# Side-chain requirements of a minibinder against a Bacteroidota four helix bundle protein

The target is a four helix bundle protein from Bacteroidota.

Target sequence: MTFEFSLKIIALSEELRAIHKYEMASQIFRSGTSIGANIMEAQNAESKADFIYKFKRSAKESDEFHYWLKLCEASDLHPNPSKEVHSELRSISLIISKIISSSKKG

Starting binder sequence: PNVSAETKAELAAAVASGDDEKIKKIVAESFEENGYFDEDEEFDEDDEEANMTLEQLLDKLPRSGRQLVLYALASYLLL

In silico complex, binder last:
């Protein structure tokens, strides 16, 4: 089963490449797909500390990806990301934040 | 967060049977912070998404993303 968010990121990256925005396409692809990849790696964590480390890496990638999306929106030279990408990123980011915060209390 | 041995057994059984709804309920309860007793987590009352519970946020994700996160969180609780 695929992480549907990552598929939307791949599609966005291809859209950017079709209009020759290769550098932004590369940043969007790498940072955006790393969000799900780190969550996937956390399933195989060897300890609770290792799990949280993987989620913190996903949080870092989420912050970076958000920055690239904001650049796309601020630039008249790039397509605007879809509302679905923004909404899902927000939900994923909040989930990651809640898990990291909760681990400090548990 | 730490969960009791009884909760771990219940969660492990739900994972083995693929009962995603039960996994969600256990995970959400185990990670859930209710109310506004932690001042660092009450930054913006007007931001509806920031005030959503973990269960509500999970329900907003498309199914495959929700499953990915749920099974990752379940693995954490079972450690």
């Amino acid at each position: 089963m695929t992480f549907e968010f990552s598929l939307k990121i791949i599609a966005l990256s291809e859209e950017l490449r079709a209009i020759h925005k290769y550098e932004m396409a590369s940043q969007i692809f790498r940072s955006g797909t790393s969000i799900g990849a780190n969550i996937m790696e956390a399933q195989n964590a060897e300890s609770k500390a290792d799990f949280i480390y993987k989620f913190k890496r996903s949080a870092k990638e989420s912050d970076e990806f958000h920055y690239w999306l904001k650049l796309c929106e601020a630039s008249d030279l790039h397509p605007n990301p879809s509302k679905e990408v923004h909404s899902e990123l927000r939900s994923i980011s909040l989930i990651i934040s809640k898990i990291i915060s909760s681990s400090k209390k548990g | 967060p730490n969960v009791s041995a009884e909760t771990k057994a219940e969660l492990a059984a739900a994972v083995a049977s693929g009962d995603d709804e039960k996994i969600k309920k256990i995970v959400a309860e185990s990670f859930e912070e209710n109310g506004y007793f932690d001042e660092d987590e009450e930054f913006d009352e007007d931001d509806e998404e920031a005030n959503m519970t973990l269960e509500q946020l999970l329900d907003k994700l498309p199914r495959s993303g929700r499953q990915l996160v749920l099974y990752a969180l379940a693995s954490y609780l079972l450690l």

All structures and outcomes described here are computed, and none has been measured.

## Helix 4 and the residues leading into it

The first variant combines N2L, L61M, L73W and Y76L. Set against the starting design, its predicted binding is far inferior. Originally, binder N2 hydrogen-bonds to target K48, and binder L61 rests on target I92 and I95. On helix 4, L73 meets target F51, F55 and I99, while Y76 covers target K48, F51 and I52. The variant cannot be placed reliably on the target, so its contacts are unknown. Tryptophan may be too bulky for the leucine's site, but no single change can be blamed.

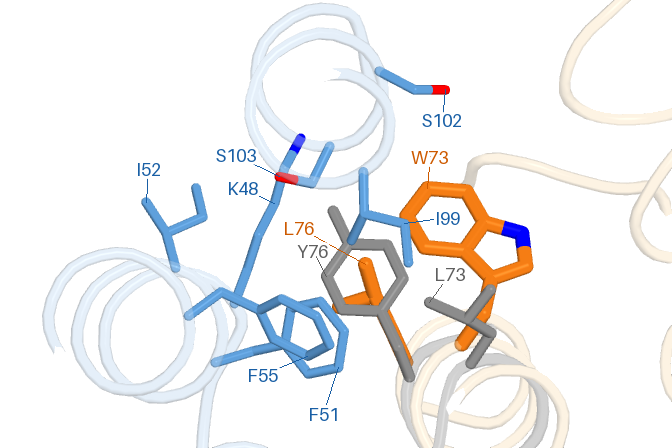
L73W and Y76L, with old side chains in gray, new ones in orange, and target residues including K48, F51, F55 and I99 in blue. These views use one predicted model apiece and draw its polar contacts as dashes; the text counts only contacts that most of the models share.

The next change is R66N, in the loop before helix 4. According to the calculations, it appears to compromise binding severely. Neither arginine nor asparagine holds a steady target contact here, although binder L68 gains packing on target G36 and a backbone hydrogen bond to target Q43. These contacts do not explain the loss, and the starting sequence remains the working design.

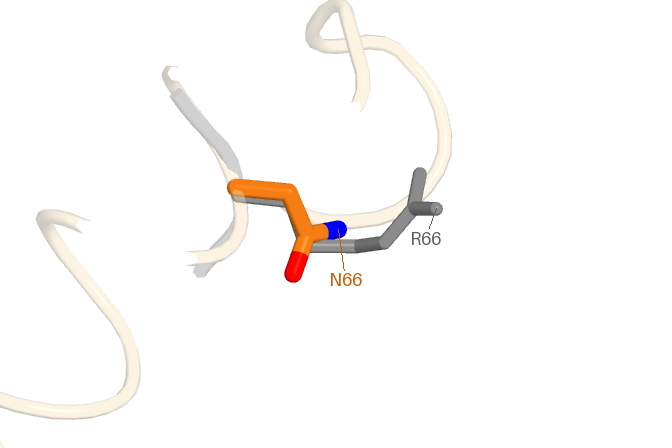
R66N, with no target residue near enough to be drawn.

The Q67S variant's affinity is estimated to be higher than that of the working design, and the change is kept. Position 67, at the start of helix 4, has no persistent target contact with either side chain. Elsewhere, the backbones of binder Y36 and D38 gain hydrogen bonds to target S102 and K98, respectively, while binder N2, E49 and M52 lose hydrogen bonds. The benefit therefore seems indirect, perhaps because the smaller residue lets the binder settle differently.

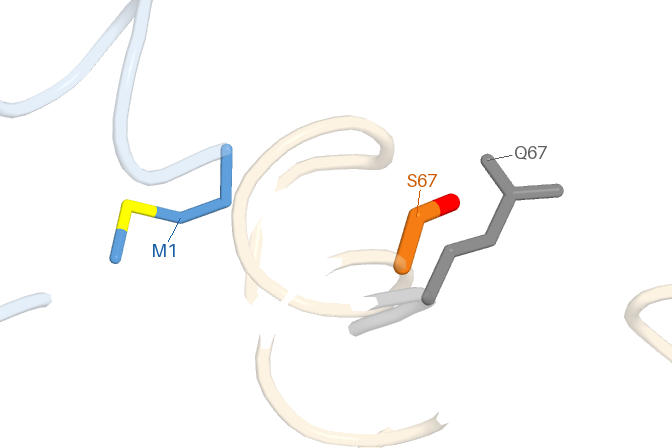
Q67S beside target M1.

With A50R, L68I, Y76R and L79Y included, the binder is expected to underperform the working design by a wide margin. Binder R50 only grazes the target and lacks the alanine's backbone hydrogen bond to target K98. Binder I68 retains target I39 and M40 but exchanges M1, T2 and G36 for F3. The arginine at 76 brings a positive charge close to target K48, and the tyrosine at 79 gives up the leucine's packing on target A45, S47 and K48. Repulsion and lost packing are both plausible causes, but they cannot be separated.

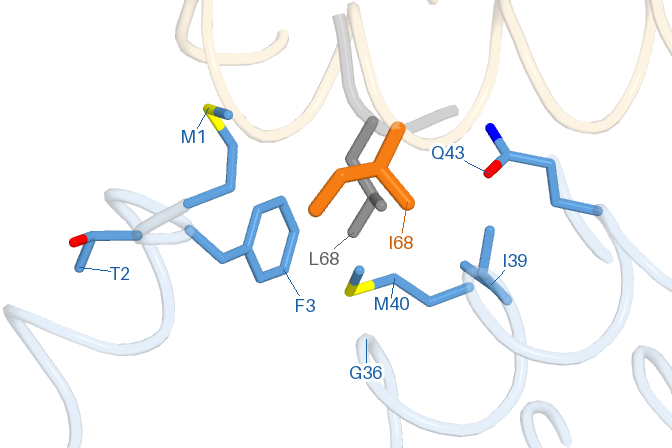
L68I among target M1, T2, F3, G36, I39 and M40.

The variant carrying P62E, R66N, L68F and L79I is classified by prediction as affinity-enhancing, and it becomes the working design. Binder N66 now hydrogen-bonds to target E88 and to the backbone of target E4 and F5. Binder F68 reaches target F3 and I92, hydrophobic partners suited to an aromatic ring, and pairs its backbone with that of target T2. Binder E62 loses the proline's contact with target E88, while binder I79 still lies against target S47 and K48.

No change can take sole credit. R66N was strongly unfavorable alone in the starting design, so its new bonds probably depend on the altered neighbors.

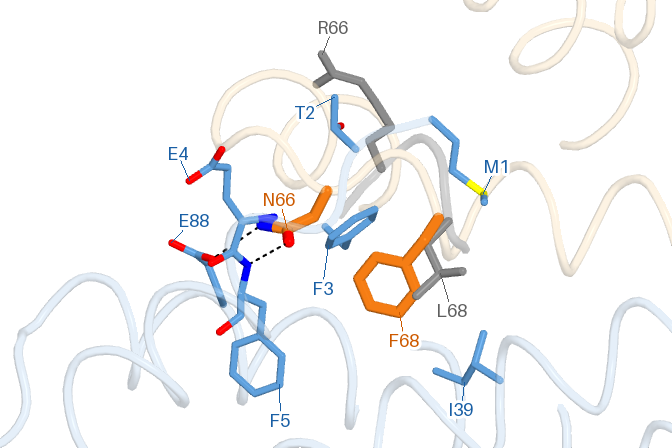
L68F and R66N with target M1, T2, F3, E4, F5, I39 and E88.

Compared with this working design, the variant with L61K and G65R has far inferior predicted binding. Binder L61 had packed against target S91 and I92, and the backbone of binder G65 had hydrogen-bonded to target T2, F3 and E4. No dependable bound arrangement emerges for the variant. Lysine may bury a charge, and arginine may disturb a close backbone approach that glycine permits.

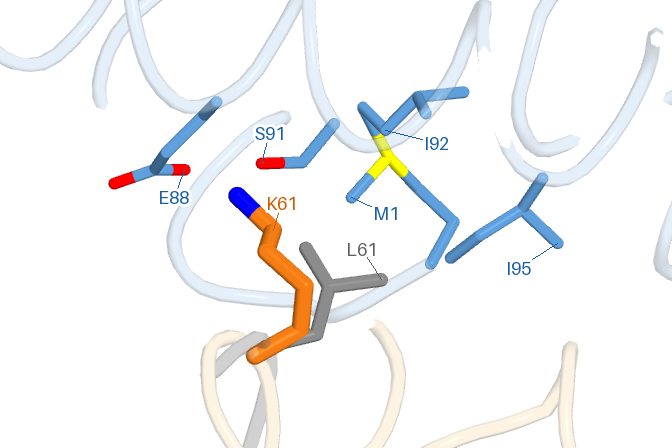
L61K near target M1, E88, S91, I92 and I95.

## Aromatic residues of helix 4 and the long loop

In the calculations, Y36M together with Y76F appears to be neutral, and the pair is not adopted. Binder residue 36, in the long loop between helices 2 and 3, bonds to target S102 through its backbone, which methionine can do as well as tyrosine. Binder F76 preserves the packing on target K48 and F51, suggesting that the tyrosine hydroxyl is dispensable.

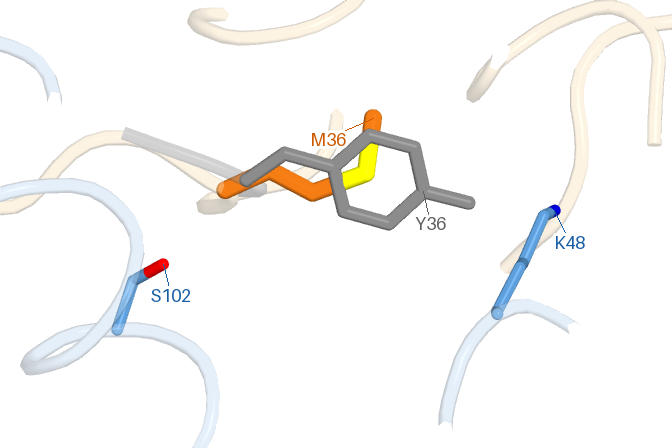
Y36M with target K48 and S102.

The affinity of the Y76W variant is estimated to be close to that of the working design, so tyrosine stays. The larger ring keeps target K48 and F51 and adds I52. Elsewhere, binder I79 gains target F51, while binder L58 loses target I95. This site seems to accept any of the three aromatic rings, with no net reward for extra size.

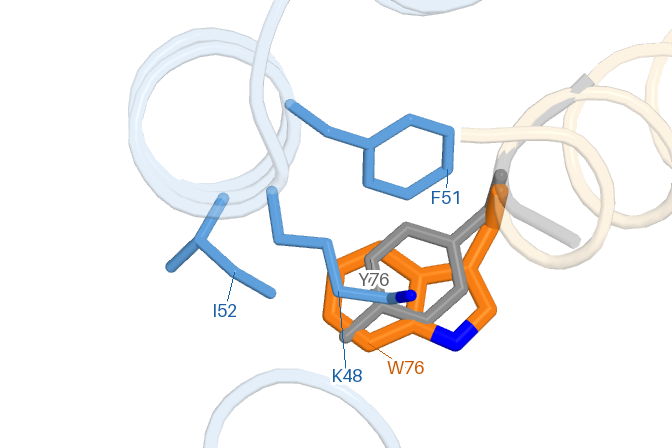
Y76W against target K48, F51 and I52.

When it carries F37V, E41D, D46E and Y71V, the binder is predicted to fall far short of the working design. Beforehand, binder F37 packs on target I95 and K98, binder Y71 packs on target M1, and neither acidic residue has a lasting contact. The variant's position on the target is too uncertain to interpret. Shrinking both rings to valine may remove useful hydrophobic surface, although the acidic changes could also reshape the loop.

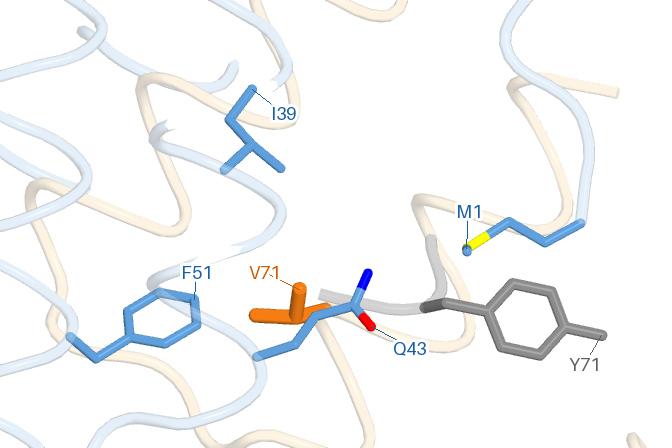
Y71V laid onto the earlier design's pose, with target M1, I39, Q43 and F51.

## Helix 2 and the acidic stretch of the long loop

The pair E29K and E32K, on helix 2, is classed as affinity-enhancing in the predictions and is carried forward. Neither position steadily touches the target before or after. In the adjoining loop, however, binder E39 and E41 gain backbone hydrogen bonds to target K98, and E41 also bonds to target S97. One possible reading is that reversing these charges eases repulsion within a very acidic binder and helps the loop lie against the target.

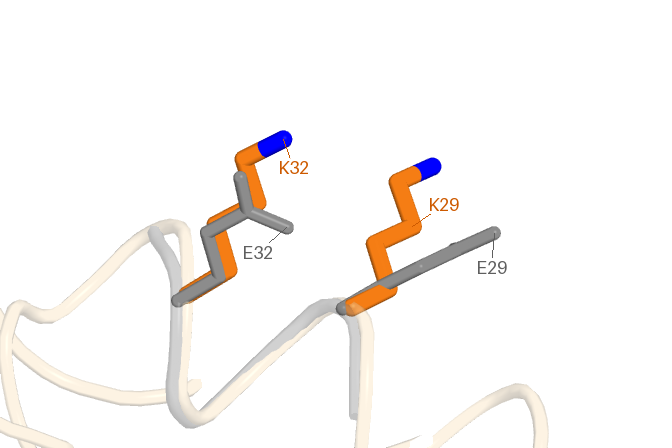
E29K and E32K, with no target residue within drawing range.

Set against the working design, a variant with E41D, E42D, E49V and N66L shows greatly inferior computed binding. Binder D41 loses the glutamate's contacts with target S97, K98 and S101, and binder D42 trades target L94 and S97 for a salt bridge to K98. Binder V49 cannot make the side-chain hydrogen bond to target S91. Binder L66 keeps only packing on target F5, since leucine resembles asparagine in size but lacks its amide. Binder D38 also loses its hold on target K98 and S101. The new salt bridge apparently cannot offset so broad a loss of hydrogen bonding.

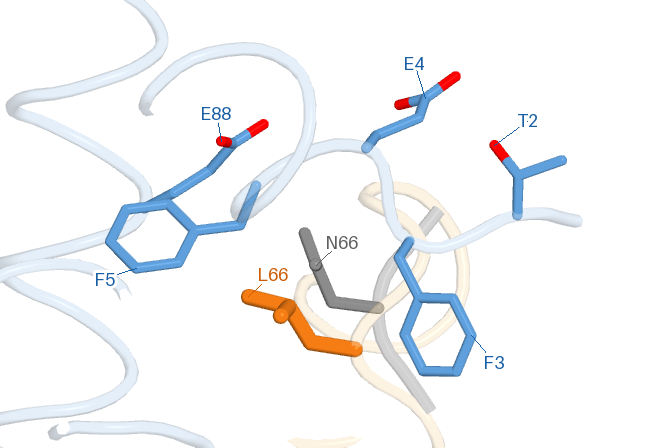
N66L beside target T2, F3, E4, F5 and E88.

## The binder's C-terminus

As modelled, I79A appears to compromise binding severely. The isoleucine lies against target S47 and K48, whereas alanine merely brushes target Q43. Distant contacts change too: binder F31 moves from target I99 to F51, and binder E39 and E41 lose hydrogen bonds to target K98 and S97, respectively. A sizeable aliphatic side chain at this terminus may thus help to keep the whole binder in position.

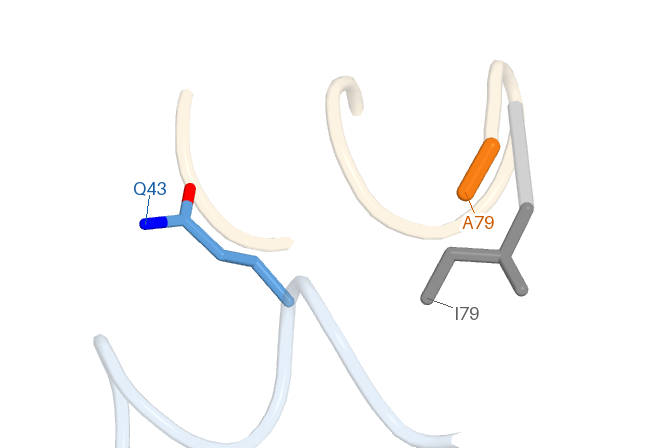
I79A near target Q43, with the old binder laid onto the new pose.

## Helix 3 and the loop before it

The K60R variant's estimated affinity is about that of the working design, which keeps its lysine. Both side chains hydrogen-bond to target S87, consistent with either long, basic donor sufficing. Binder E49 loses its contacts with target S91 and L94 at no evident overall cost.

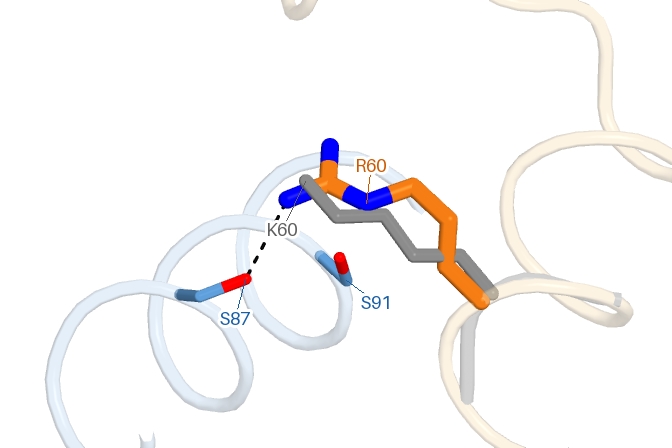
K60R with target S87 and S91.

With D38N and E39L included, the binder is expected to underperform the working design. Binder D38 had formed a salt bridge with target K105 and hydrogen bonds with target S101 and the K98 backbone, while the backbone of binder E39 had bonded to target K98. Neither replacement stays in contact, and binder E41 loses hydrogen bonds as well. The loss of backbone bonds suggests that one or both acidic side chains help to position the loop.

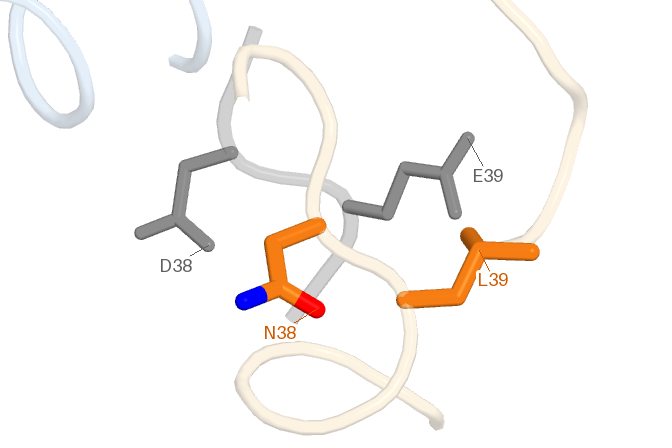
D38N and E39L, with the old binder laid onto the new pose and no target residue close enough to show.

The variant combining E39Y and L57T is classified by prediction as affinity-reducing. Binder Y39 loses the backbone bond to target K98, and its neighbor D38 also releases that lysine. On helix 3, the smaller, more polar T57 keeps target S91 and I95 but no longer reaches L94. Both variants that replace binder E39 lose loop contacts, which hints at a role for the glutamate, although neither isolates it.

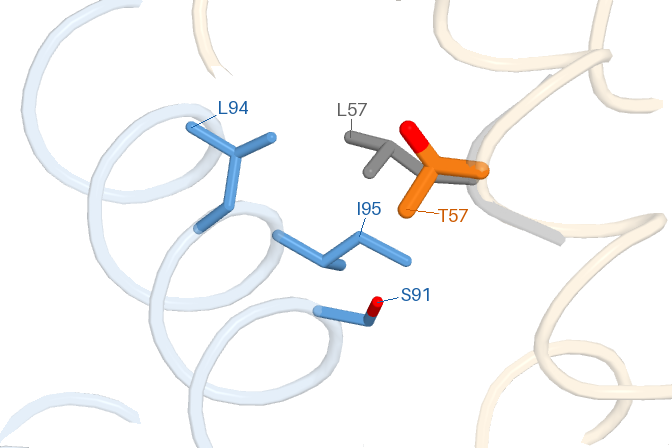
L57T against target S91, L94 and I95.

When the M52K variant is set against the working design, its predicted binding is far inferior. Binder M52 makes only glancing contact with target K98, and the variant yields no trustworthy placement. A new positive charge might repel that lysine, or methionine might support the binder's own fold, but the contacts do not settle the matter.

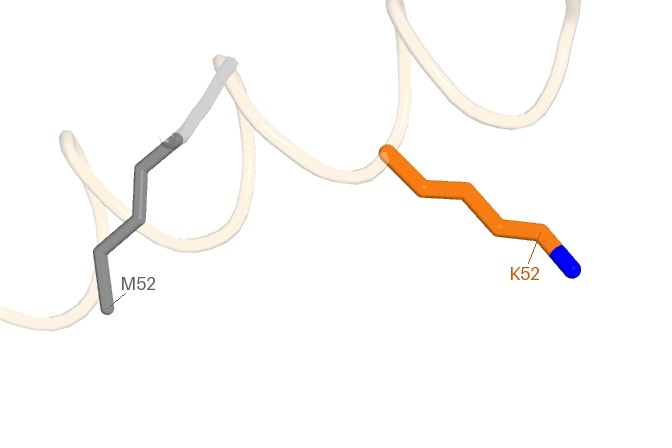
M52K laid onto the earlier design's pose, with no target residue near enough to appear.

## The interface as a whole

The best design overall carries E29K, E32K, P62E, R66N, Q67S, L68F and L79I. It is predicted to bind far better than the starting design, and its interface is modelled with confidence.

Final binder sequence: PNVSAETKAELAAAVASGDDEKIKKIVAKSFKENGYFDEDEEFDEDDEEANMTLEQLLDKLERSGNSFVLYALASYLLI

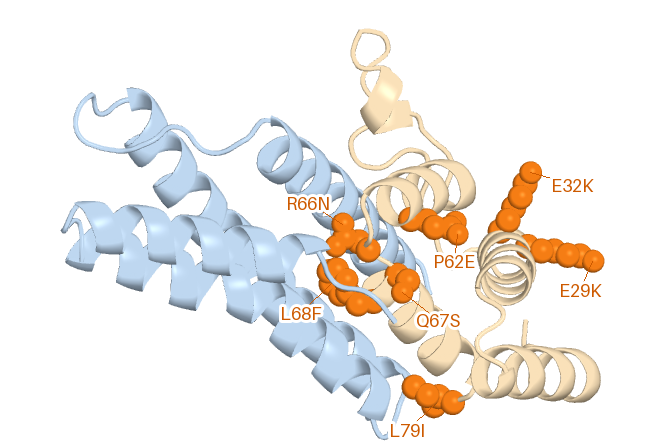
The final complex, with the target in pale blue, the binder in pale orange and the side chains that differ from the start as orange spheres.

The predictions favor a hydrophobic center in which binder L54, L57 and L61 cover target I92, L94 and I95, while binder A72 and L73 meet target F51, F55 and I99. Beside target K48, they favor an aromatic ring at binder position 76 and a branched aliphatic residue at 79. Around the target's N-terminus, the preferred combination is binder G65, N66 and S67 for hydrogen bonding, with F68 and Y71 for packing.

Along target S97 to K105, the predictions favor a binder loop that retains aromatic F37 and acidic D38, E39, E41 and E42, apparently with indirect help from the lysine pair at 29 and 32. Binder position 60 accepts lysine or arginine, and position 36 accepts tyrosine or methionine.

The changes most clearly disfavored are I79A, M52K and R66N without its accompanying changes. Evidence from combined changes, which is less specific, also argues against positive charge at binder positions 61, 65 and 76, tryptophan at 73, smaller side chains at 37, 57 and 71, and hydrophobic replacements for E39 or N66.